# Mutating a minibinder against a DUF5666 domain protein

The target is a DUF5666 domain-containing protein from the Bacteroidota/Chlorobiota group.

Target sequence: MNNFNKFALALFILFNVFSIYAQQEAFTITEGGQSTICGRIVIVDAIWMQEGYIHCDISILKKQYSKPVTGGYKTGDEITITSEPGCTYYINSITKTGDVKSKGSVTLSKTPPENGIEIFKDKLIQEENNTYRIGDYSWFVSAIRNENGGPTAYISITRNTAETDNLILVSGSVVWMGDRLYKVETVTARSEFIKTDPERIYEPLPGKIEYKALSEFLNER

Starting binder sequence: SIEENVDFINSLPESAKVAARQIHAEKYGIQLPPEHSDLSEKDKKILLEELPEDLKEKAKEYLKQ

The predicted pose of the binder on its target:
Amino acid sequence: MNNFNKFALALFILFNVFSIYAQQEAFTITEGGQSTICGRIVIVDAIWMQEGYIHCDISILKKQYSKPVTGGYKTGDEITITSEPGCTYYINSITKTGDVKSKGSVTLSKTPPENGIEIFKDKLIQEENNTYRIGDYSWFVSAIRNENGGPTAYISITRNTAETDNLILVSGSVVWMGDRLYKVETVTARSEFIKTDPERIYEPLPGKIEYKALSEFLNER
Amino acid sequence: SIEENVDFINSLPESAKVAARQIHAEKYGIQLPPEHSDLSEKDKKILLEELPEDLKEKAKEYLKQ
Repeated sequence: MNNFNKFALALFILFNVFSIYAQQEAFTITEGGQSTICGRIVIVDAIWMQEGYIHCDISILKKQYSKPVTGGYKTGDEITITSEPGCTYYINSITKTGDVKSKGSVTLSKTPPENGIEIFKDKLIQEENNTYRIGDYSWFVSAIRNENGGPTAYISITRNTAETDNLILVSGSVVWMGDRLYKVETVTARSEFIKTDPERIYEPLPGKIEYKALSEFLNER
Repeated sequence: SIEENVDFINSLPESAKVAARQIHAEKYGIQLPPEHSDLSEKDKKILLEELPEDLKEKAKEYLKQ
């Protein structure tokens, strides 16, 4: 009886300790809504689309009425709520319907999105000096140069901090990105805006790659 | 079709997926980062016997290397 009671108490304590340390795997927050994550108020301020991709603005507050820390995020990005262990999440998905009155949602998860960069069926856009996470790979557009055959993108690919491999993409290239095929629709080199007025500041537009999902391209009706 | 090949390859065990993607990319001139995979005898059998017919000849070439 005493040994059984000690065993049952140990099991009860173990289950309760395990439950206390179990962190919620995912949080879905409606546009304009909030959730408490890691003792912080996390607000999805807005979900919007630009140049054929979707992203969100998220504010993190220490407590009600605190000054927010605000950032913009896209699917596959990491967001750190606090510096405490287990308080970094992926932007696992962002959804928004075409109905302007319908609210979208953002899902934060400890699990990265399966595709990492697929936000819309029509296009994915990757700018020069951007890194996209695709499964275990980080895809970095290191340069886009004008070559004799046209604008050419140079991609550095890092897997689990292993050695970087390289890929060279041009318009018309077909590429495996994670578990999906994409066609490179357009490669745009960095703008070569020649400044003729030394008192004006001109910022060149970054180069970019525009991808289109091959399956959607092939399934056209 | 390319879509059917993609769906089939994605259904494979992870170790076989790496080689199957390389075989697919070589067959169709698709870009893919080079990746080494240590294939078990089970994985080799999957690649030789279960891949779609349009990939089987390339699979034989791949495994002879």

All structures and binding effects described here are computed, and none is measured.

Mutant 1. R21L, in the binder's second helix, is predicted to weaken binding severely. R21 rests against the target's W176, and with leucine there the complex cannot be modelled reliably. Leucine is greasy enough to suit a tryptophan, but it is shorter than arginine and uncharged, so the site probably needs reach, a positive tip or both.

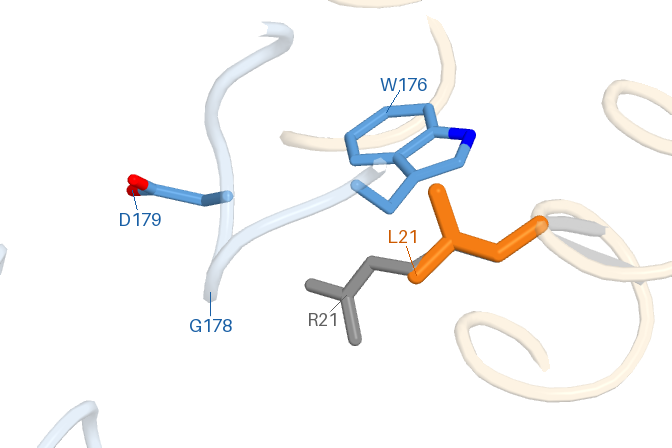
R21L overlaid on the parent pose near target W176, G178 and D179, with the old side chain gray, the new one orange and target residues blue. These views use one predicted model apiece and draw its polar contacts as dashes; the text counts only contacts that most of the models share.

Mutant 2. E35K, in the loop after the second helix, is expected to hurt. The binder's E35 lies against the target's Y137, hydrogen bonds to it and forms a salt bridge with target R159. The lysine mutant has no dependable binding pose. Reversing the charge would remove that salt bridge and put like charges near each other, a plausible cause of the loss.

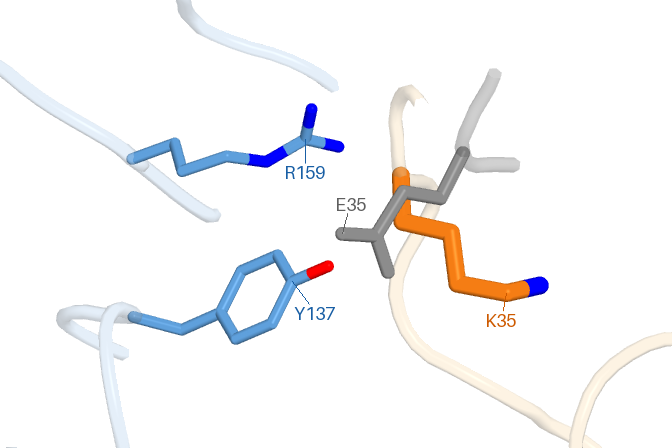
E35K beside target Y137 and R159.

Mutant 3. In the first helix, E3W is predicted to be damaging. The binder's E3 touches the target's S215, whereas tryptophan settles against L214 and L218. An aromatic ring on leucines looks like a good match, and these contacts do not explain why the mutant fares worse.

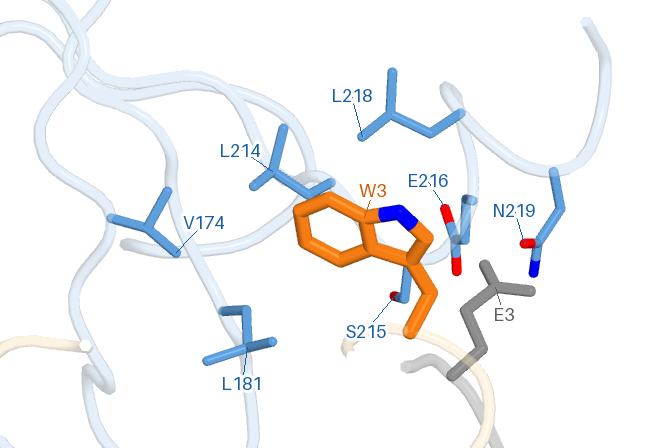
E3W with nearby target residues, including L214, S215 and L218.

Mutant 4. A25Y, in the second helix, is expected to hurt badly. The binder's A25 only grazes the target's W176, and the tyrosine mutant finds no convincing way to dock. There is probably too little room beside the tryptophan for a large ring.

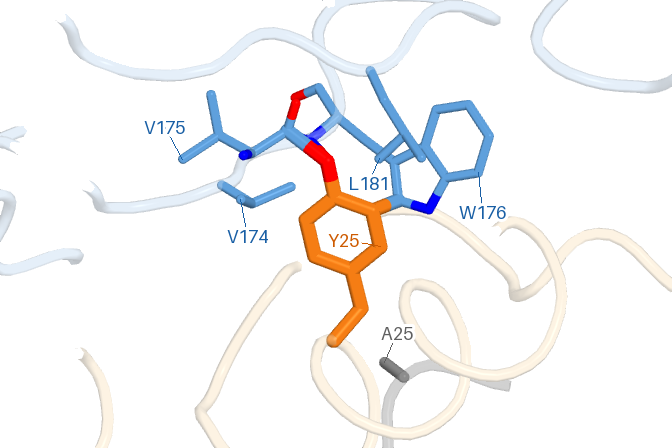
A25Y next to target V174, V175, W176 and L181.

Mutant 5. The loop mutation L32F is predicted to weaken binding. Phenylalanine leans on the target's W176 just as leucine does, while elsewhere the binder's E3 loses touch with target S215. The bulkier, flatter side chain gains no new partner and may fit less comfortably, though the contacts give no clear cause.

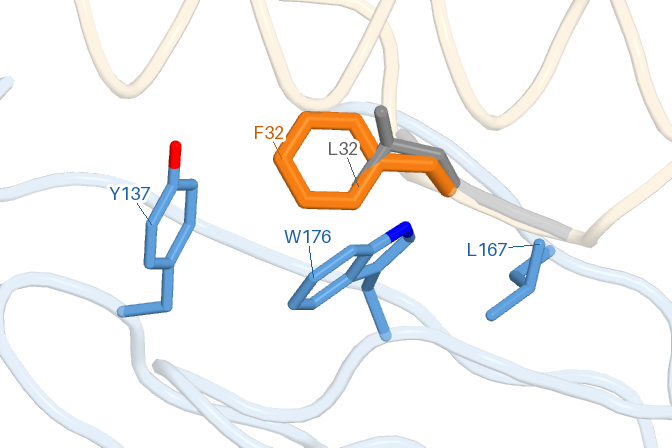
L32F among target Y137, L167 and W176.

Mutant 6. A25G is predicted to be tolerated, with no real change in binding. Glycine gives up alanine's faint contact with the target's W176. Elsewhere, the binder's Q31 gains a hydrogen bond to the backbone of target I168, and its E3 leaves target S215. Alongside A25Y, this suggests that smallness matters more at position 25 than the methyl group does. The parent sequence keeps alanine.

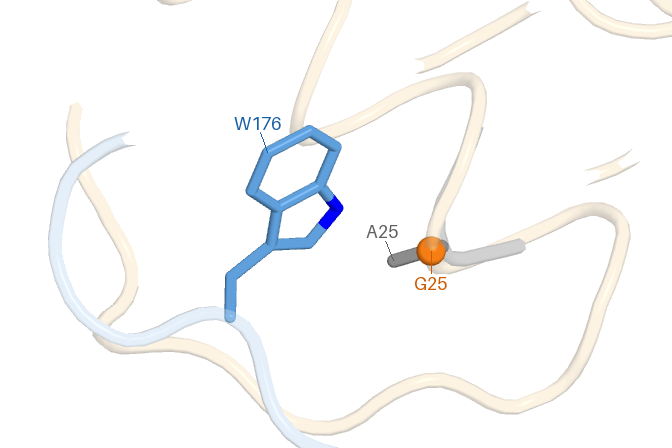
A25G beside target W176.

Mutant 7. Q31H and L32I, neighbours in the loop, are together predicted to strengthen binding. The binder's Q31 lies on the target's L167, L169 and V175. Histidine keeps L169 and V175 but trades L167 for S173, and the backbone at this position still hydrogen bonds to the backbone of target V174 and W176. I32 covers W176 as leucine did.

Farther off, the binder's R21 gains a salt bridge with target D179, its E3 moves from S215 to L214, and its I30 loses contact with W176. Isoleucine favors an extended backbone, which may help the loop pair with the target's strand, but neither mutation can be credited alone. Both enter the parent sequence.

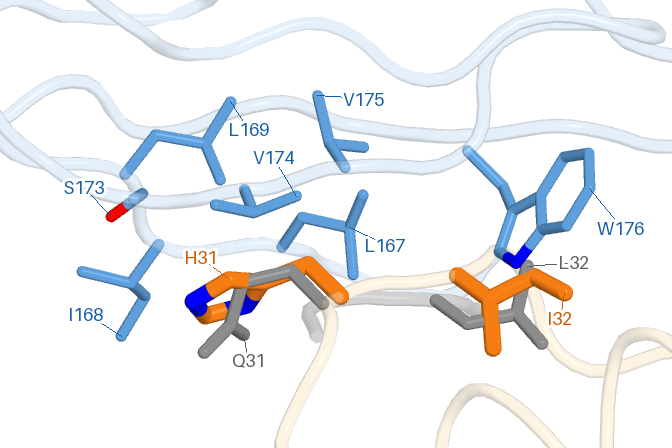
Q31H and L32I with target L167, I168, L169 and S173 through W176.

Mutant 8. Further along the loop, P34K is predicted to be advantageous. Proline simply rests on the target's D165, while K34 keeps that contact and adds a hydrogen bond from its own backbone. Proline has no backbone NH to donate, so restoring one may explain the gain, and a positive charge near an aspartate could also help. The binder's R21 now also lies against target D179. K34 joins the parent sequence.

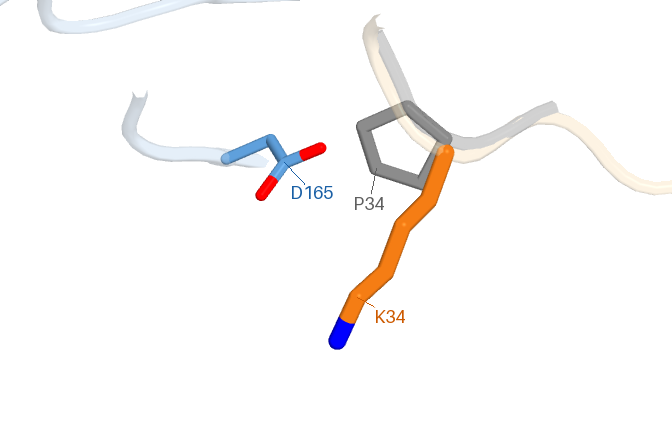
P34K beside target D165.

Mutant 9. H24L with A25L, both in the second helix, is predicted to weaken binding sharply. The binder's H24 sits against the target's W176 and hydrogen bonds to it, while A25 just brushes it. The double mutant has no reliable pose. Leucine cannot make the histidine's hydrogen bond, and at position 25 it may cause crowding, as tyrosine seems to. Either mutation could be responsible.

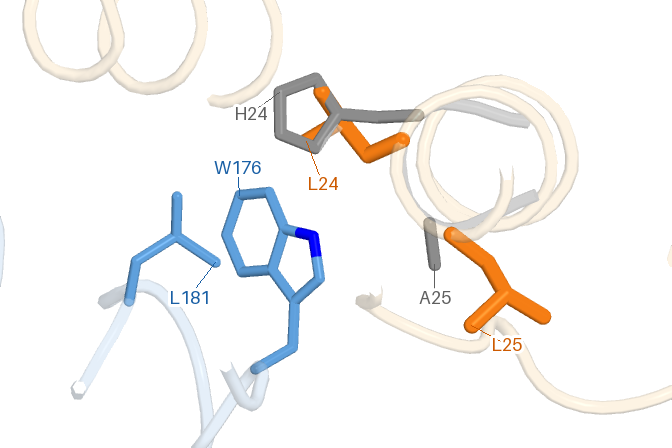
H24L and A25L overlaid on the parent pose near target W176 and L181.

Mutant 10. E35D is predicted to be highly damaging. In the current parent sequence, E35 still touches and hydrogen bonds to the target's Y137, although the earlier salt bridge with R159 is no longer seen. With aspartate, the binder's placement becomes uncertain. The charge is unchanged and the side chain is one carbon shorter, which suggests that glutamate's reach matters and a negative charge alone is not enough.

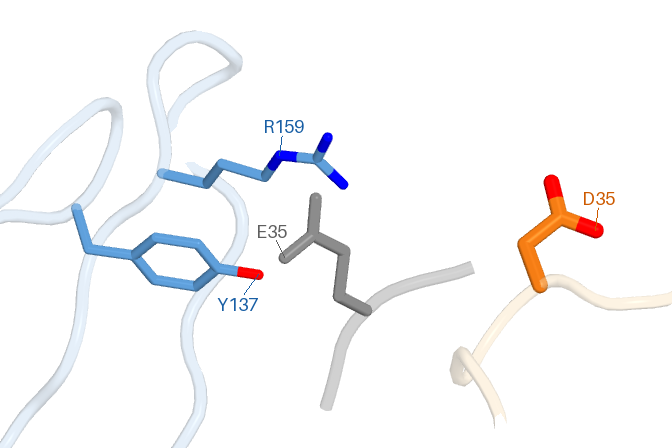
E35D overlaid on the parent pose near target Y137 and R159.

Mutant 11. I2F in the first helix, combined with H31W in the loop, is expected to hurt considerably. The binder's I2 hardly reaches the target's L181, whereas F2 meets both L181 and L214. W31 abandons target L169, S173 and V175 for W139, I157, D165 and L167, and hydrogen bonds to D165. Its backbone stays paired with W176 but lets go of V174.

The binder shifts as well, with its V6 coming off W176 and its P33 off W139 and I157. Tryptophan appears to take over the patch that P33 occupied, so its new contacts may come at the cost of the original fit. The effect of I2F cannot be separated out.

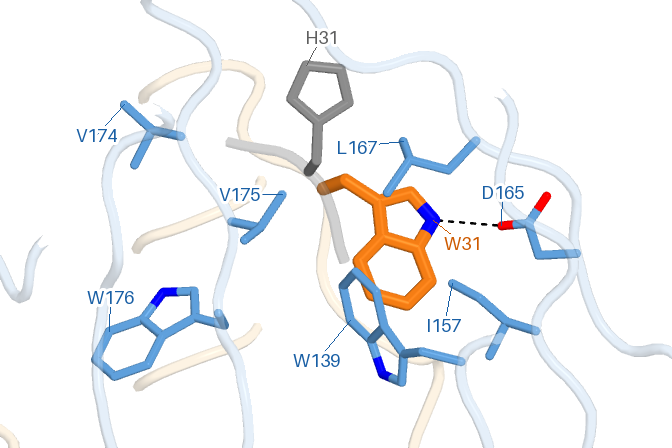
H31W with target W139, I157, D165, L167 and V174 through W176.

Mutant 12. E3D is predicted to be neutral. By now the binder's E3 has no consistent partner on the target, and aspartate picks up a salt bridge with target R221. An ion pair at the edge of an interface competes with water, which may be why this one brings no clear benefit. The parent sequence retains E3.

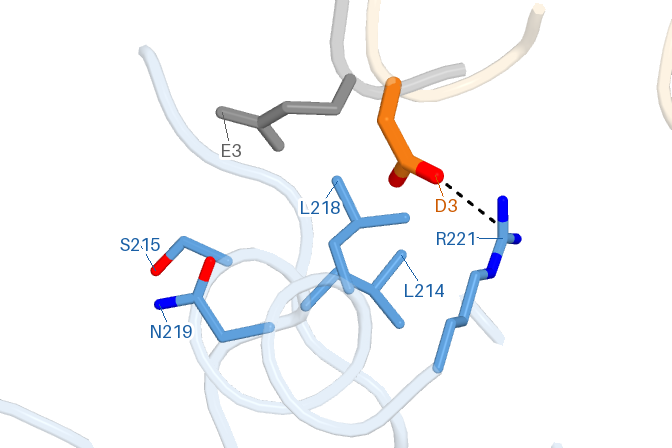
E3D near target L214, S215, L218, N219 and R221.

Mutant 13. Together, the loop mutations P33F and K34I are predicted to weaken binding greatly. The binder's P33 nestles against the target's W139, I157 and L167, and K34 touches D165 and hydrogen bonds to it through the backbone. No trustworthy pose remains after the change. Phenylalanine may be too large for proline's niche and gives up its rigidity, while isoleucine puts an uncharged, greasy group by an aspartate. The blame cannot be divided between them.

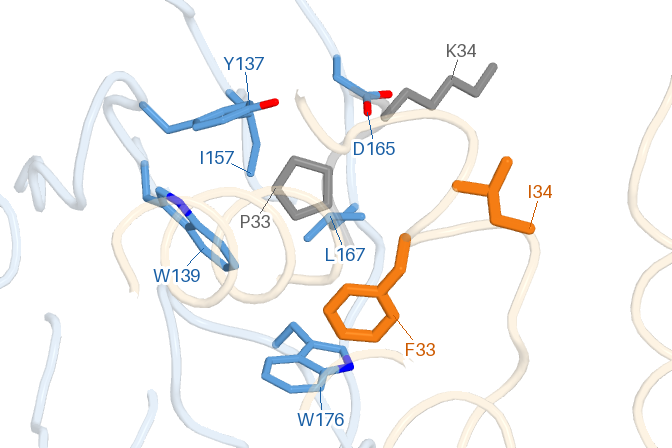
P33F and K34I overlaid on the parent pose near target residues including W139, I157, D165 and L167.

Mutant 14. N10E in the first helix, paired with H24L in the second, is expected to hurt a great deal. The binder's N10 lies against the target's D179 and hydrogen bonds to its backbone, while H24 bonds to W176. The mutant cannot be placed with any confidence. Glutamate would bring a negative charge up to D179, and leucine again removes the histidine's bond. H24L is shared with mutant 9, which makes it a suspect, but it is not isolated in either.

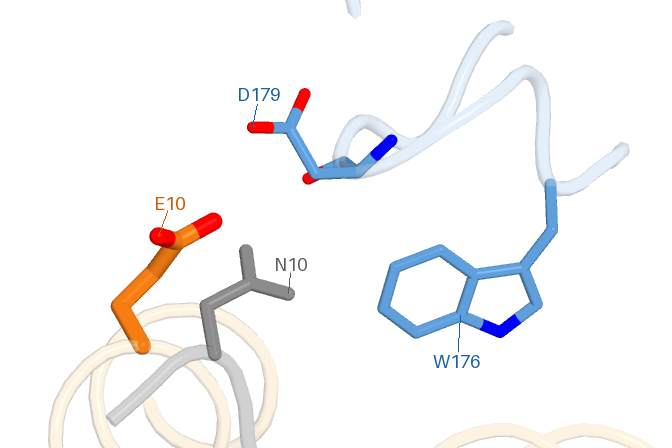
N10E overlaid on the parent pose near target W176 and D179.

Mutant 15. The combination of E3Y and I32P is predicted to be very damaging. The binder's E3 has no lasting target contact to lose, but I32 lies on the target's W176, and the mutant yields no credible pose. Proline could distort the loop right beside the backbone pairing at position 31. Tyrosine may contribute too, since another large aromatic at position 3, tryptophan, is unfavorable on its own.

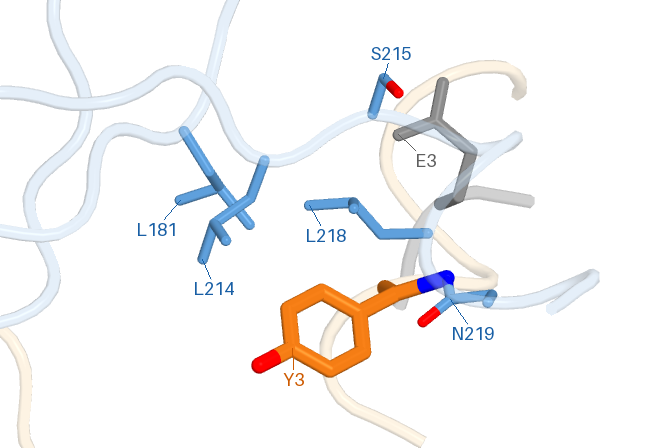
E3Y near target L181, L214, S215, L218 and N219.

Mutant 16. E3H with the loop mutation I30Y is predicted to be tolerated, leaving binding about the same. H3 reaches the target's L218, where glutamate has no regular contact. Y30 keeps isoleucine's contacts with target V174 and L181 but loses V175. Both changes may be minor, or a gain may cancel a loss. Neither is carried forward.

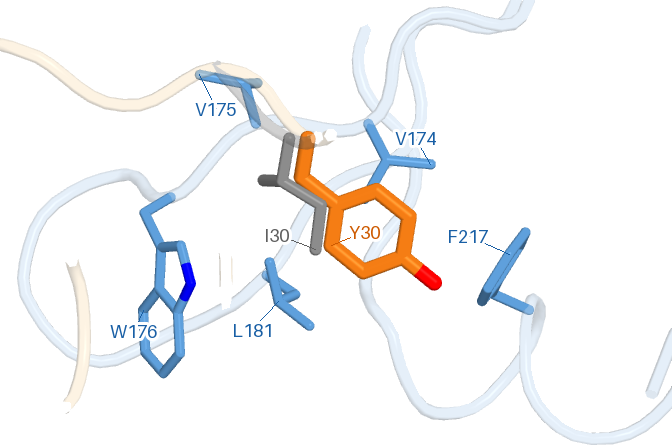
I30Y with target V174, V175, W176, L181 and F217.

Mutant 17. R21K, in the second helix, is predicted to strengthen binding. In the parent sequence, R21 rests on the target's W176 and D179. Lysine stays on W176, forms a salt bridge with D179 and hydrogen bonds to the backbone of G178. The binder's I9 also comes onto W176, and its K17 gains a salt bridge with D179. Lysine keeps the reach and charge that leucine lacks, and its compact tip may fit this target loop better than arginine's broad one. K21 is adopted.

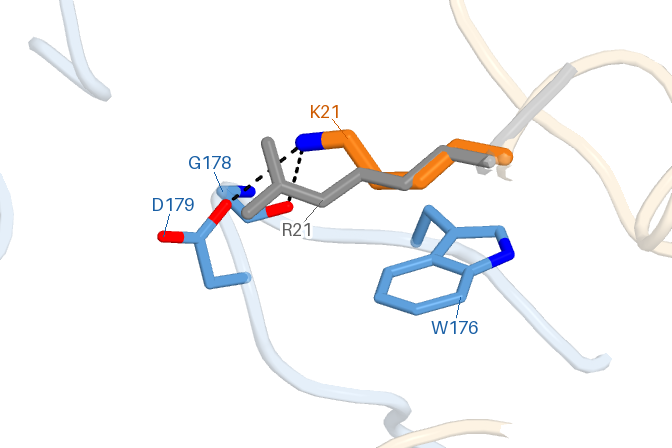
R21K with target W176, G178 and D179.

The best design overall carries R21K, Q31H, L32I and P34K. It is predicted to bind much more strongly than the starting design, and its interface is modelled with confidence.

Final binder sequence: SIEENVDFINSLPESAKVAAKQIHAEKYGIHIPKEHSDLSEKDKKILLEELPEDLKEKAKEYLKQ

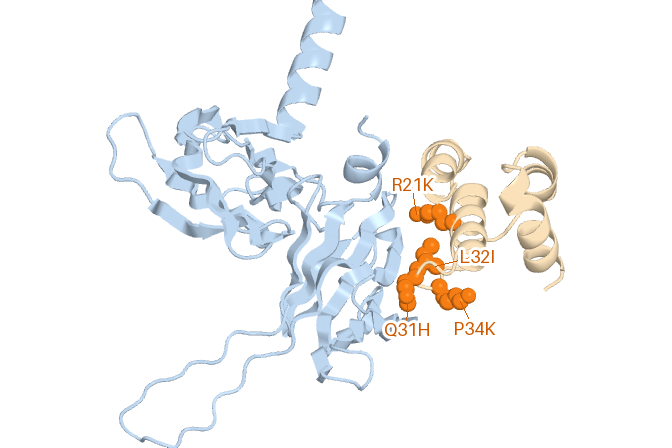
The final complex, with the target pale blue, the binder pale orange and the side chains that differ from the start as orange spheres.

For this target, the predictions favor a binder built around the target's W176. The binder's V6, I9 and I32 supply aliphatic contacts to it, K21 lies against it, and H24 adds a hydrogen bond. Position 25, close by, does best as alanine or glycine. At the target's G178 and D179, the preferred partners are positive or neutral polar: lysine at binder position 21, supported by K17 and N10.

In the binder's loop, the predictions favor preserving the backbone pairing of position 31 with target V174 and W176. Histidine suits that position, and in the final model it also hydrogen bonds to target S173. The binder's I30 covers target V174, V175 and L181, and its compact P33 fits against W139, I157 and L167. Position 34 does better with lysine, whose backbone can bond to target D165, than with proline. Position 35, beside target Y137, prefers glutamate to either aspartate or lysine.

The single mutations predicted to hurt, and so best avoided, are tryptophan at binder position 3, leucine at 21, tyrosine at 25, phenylalanine at 32, and lysine or aspartate at 35. Evidence from paired mutations also argues, less firmly, against losing H24, an acid at 10, proline at 32, large aromatics at 31 or 33, and isoleucine at 34. New contacts at position 3, on the rim of the interface, bring no predicted gain.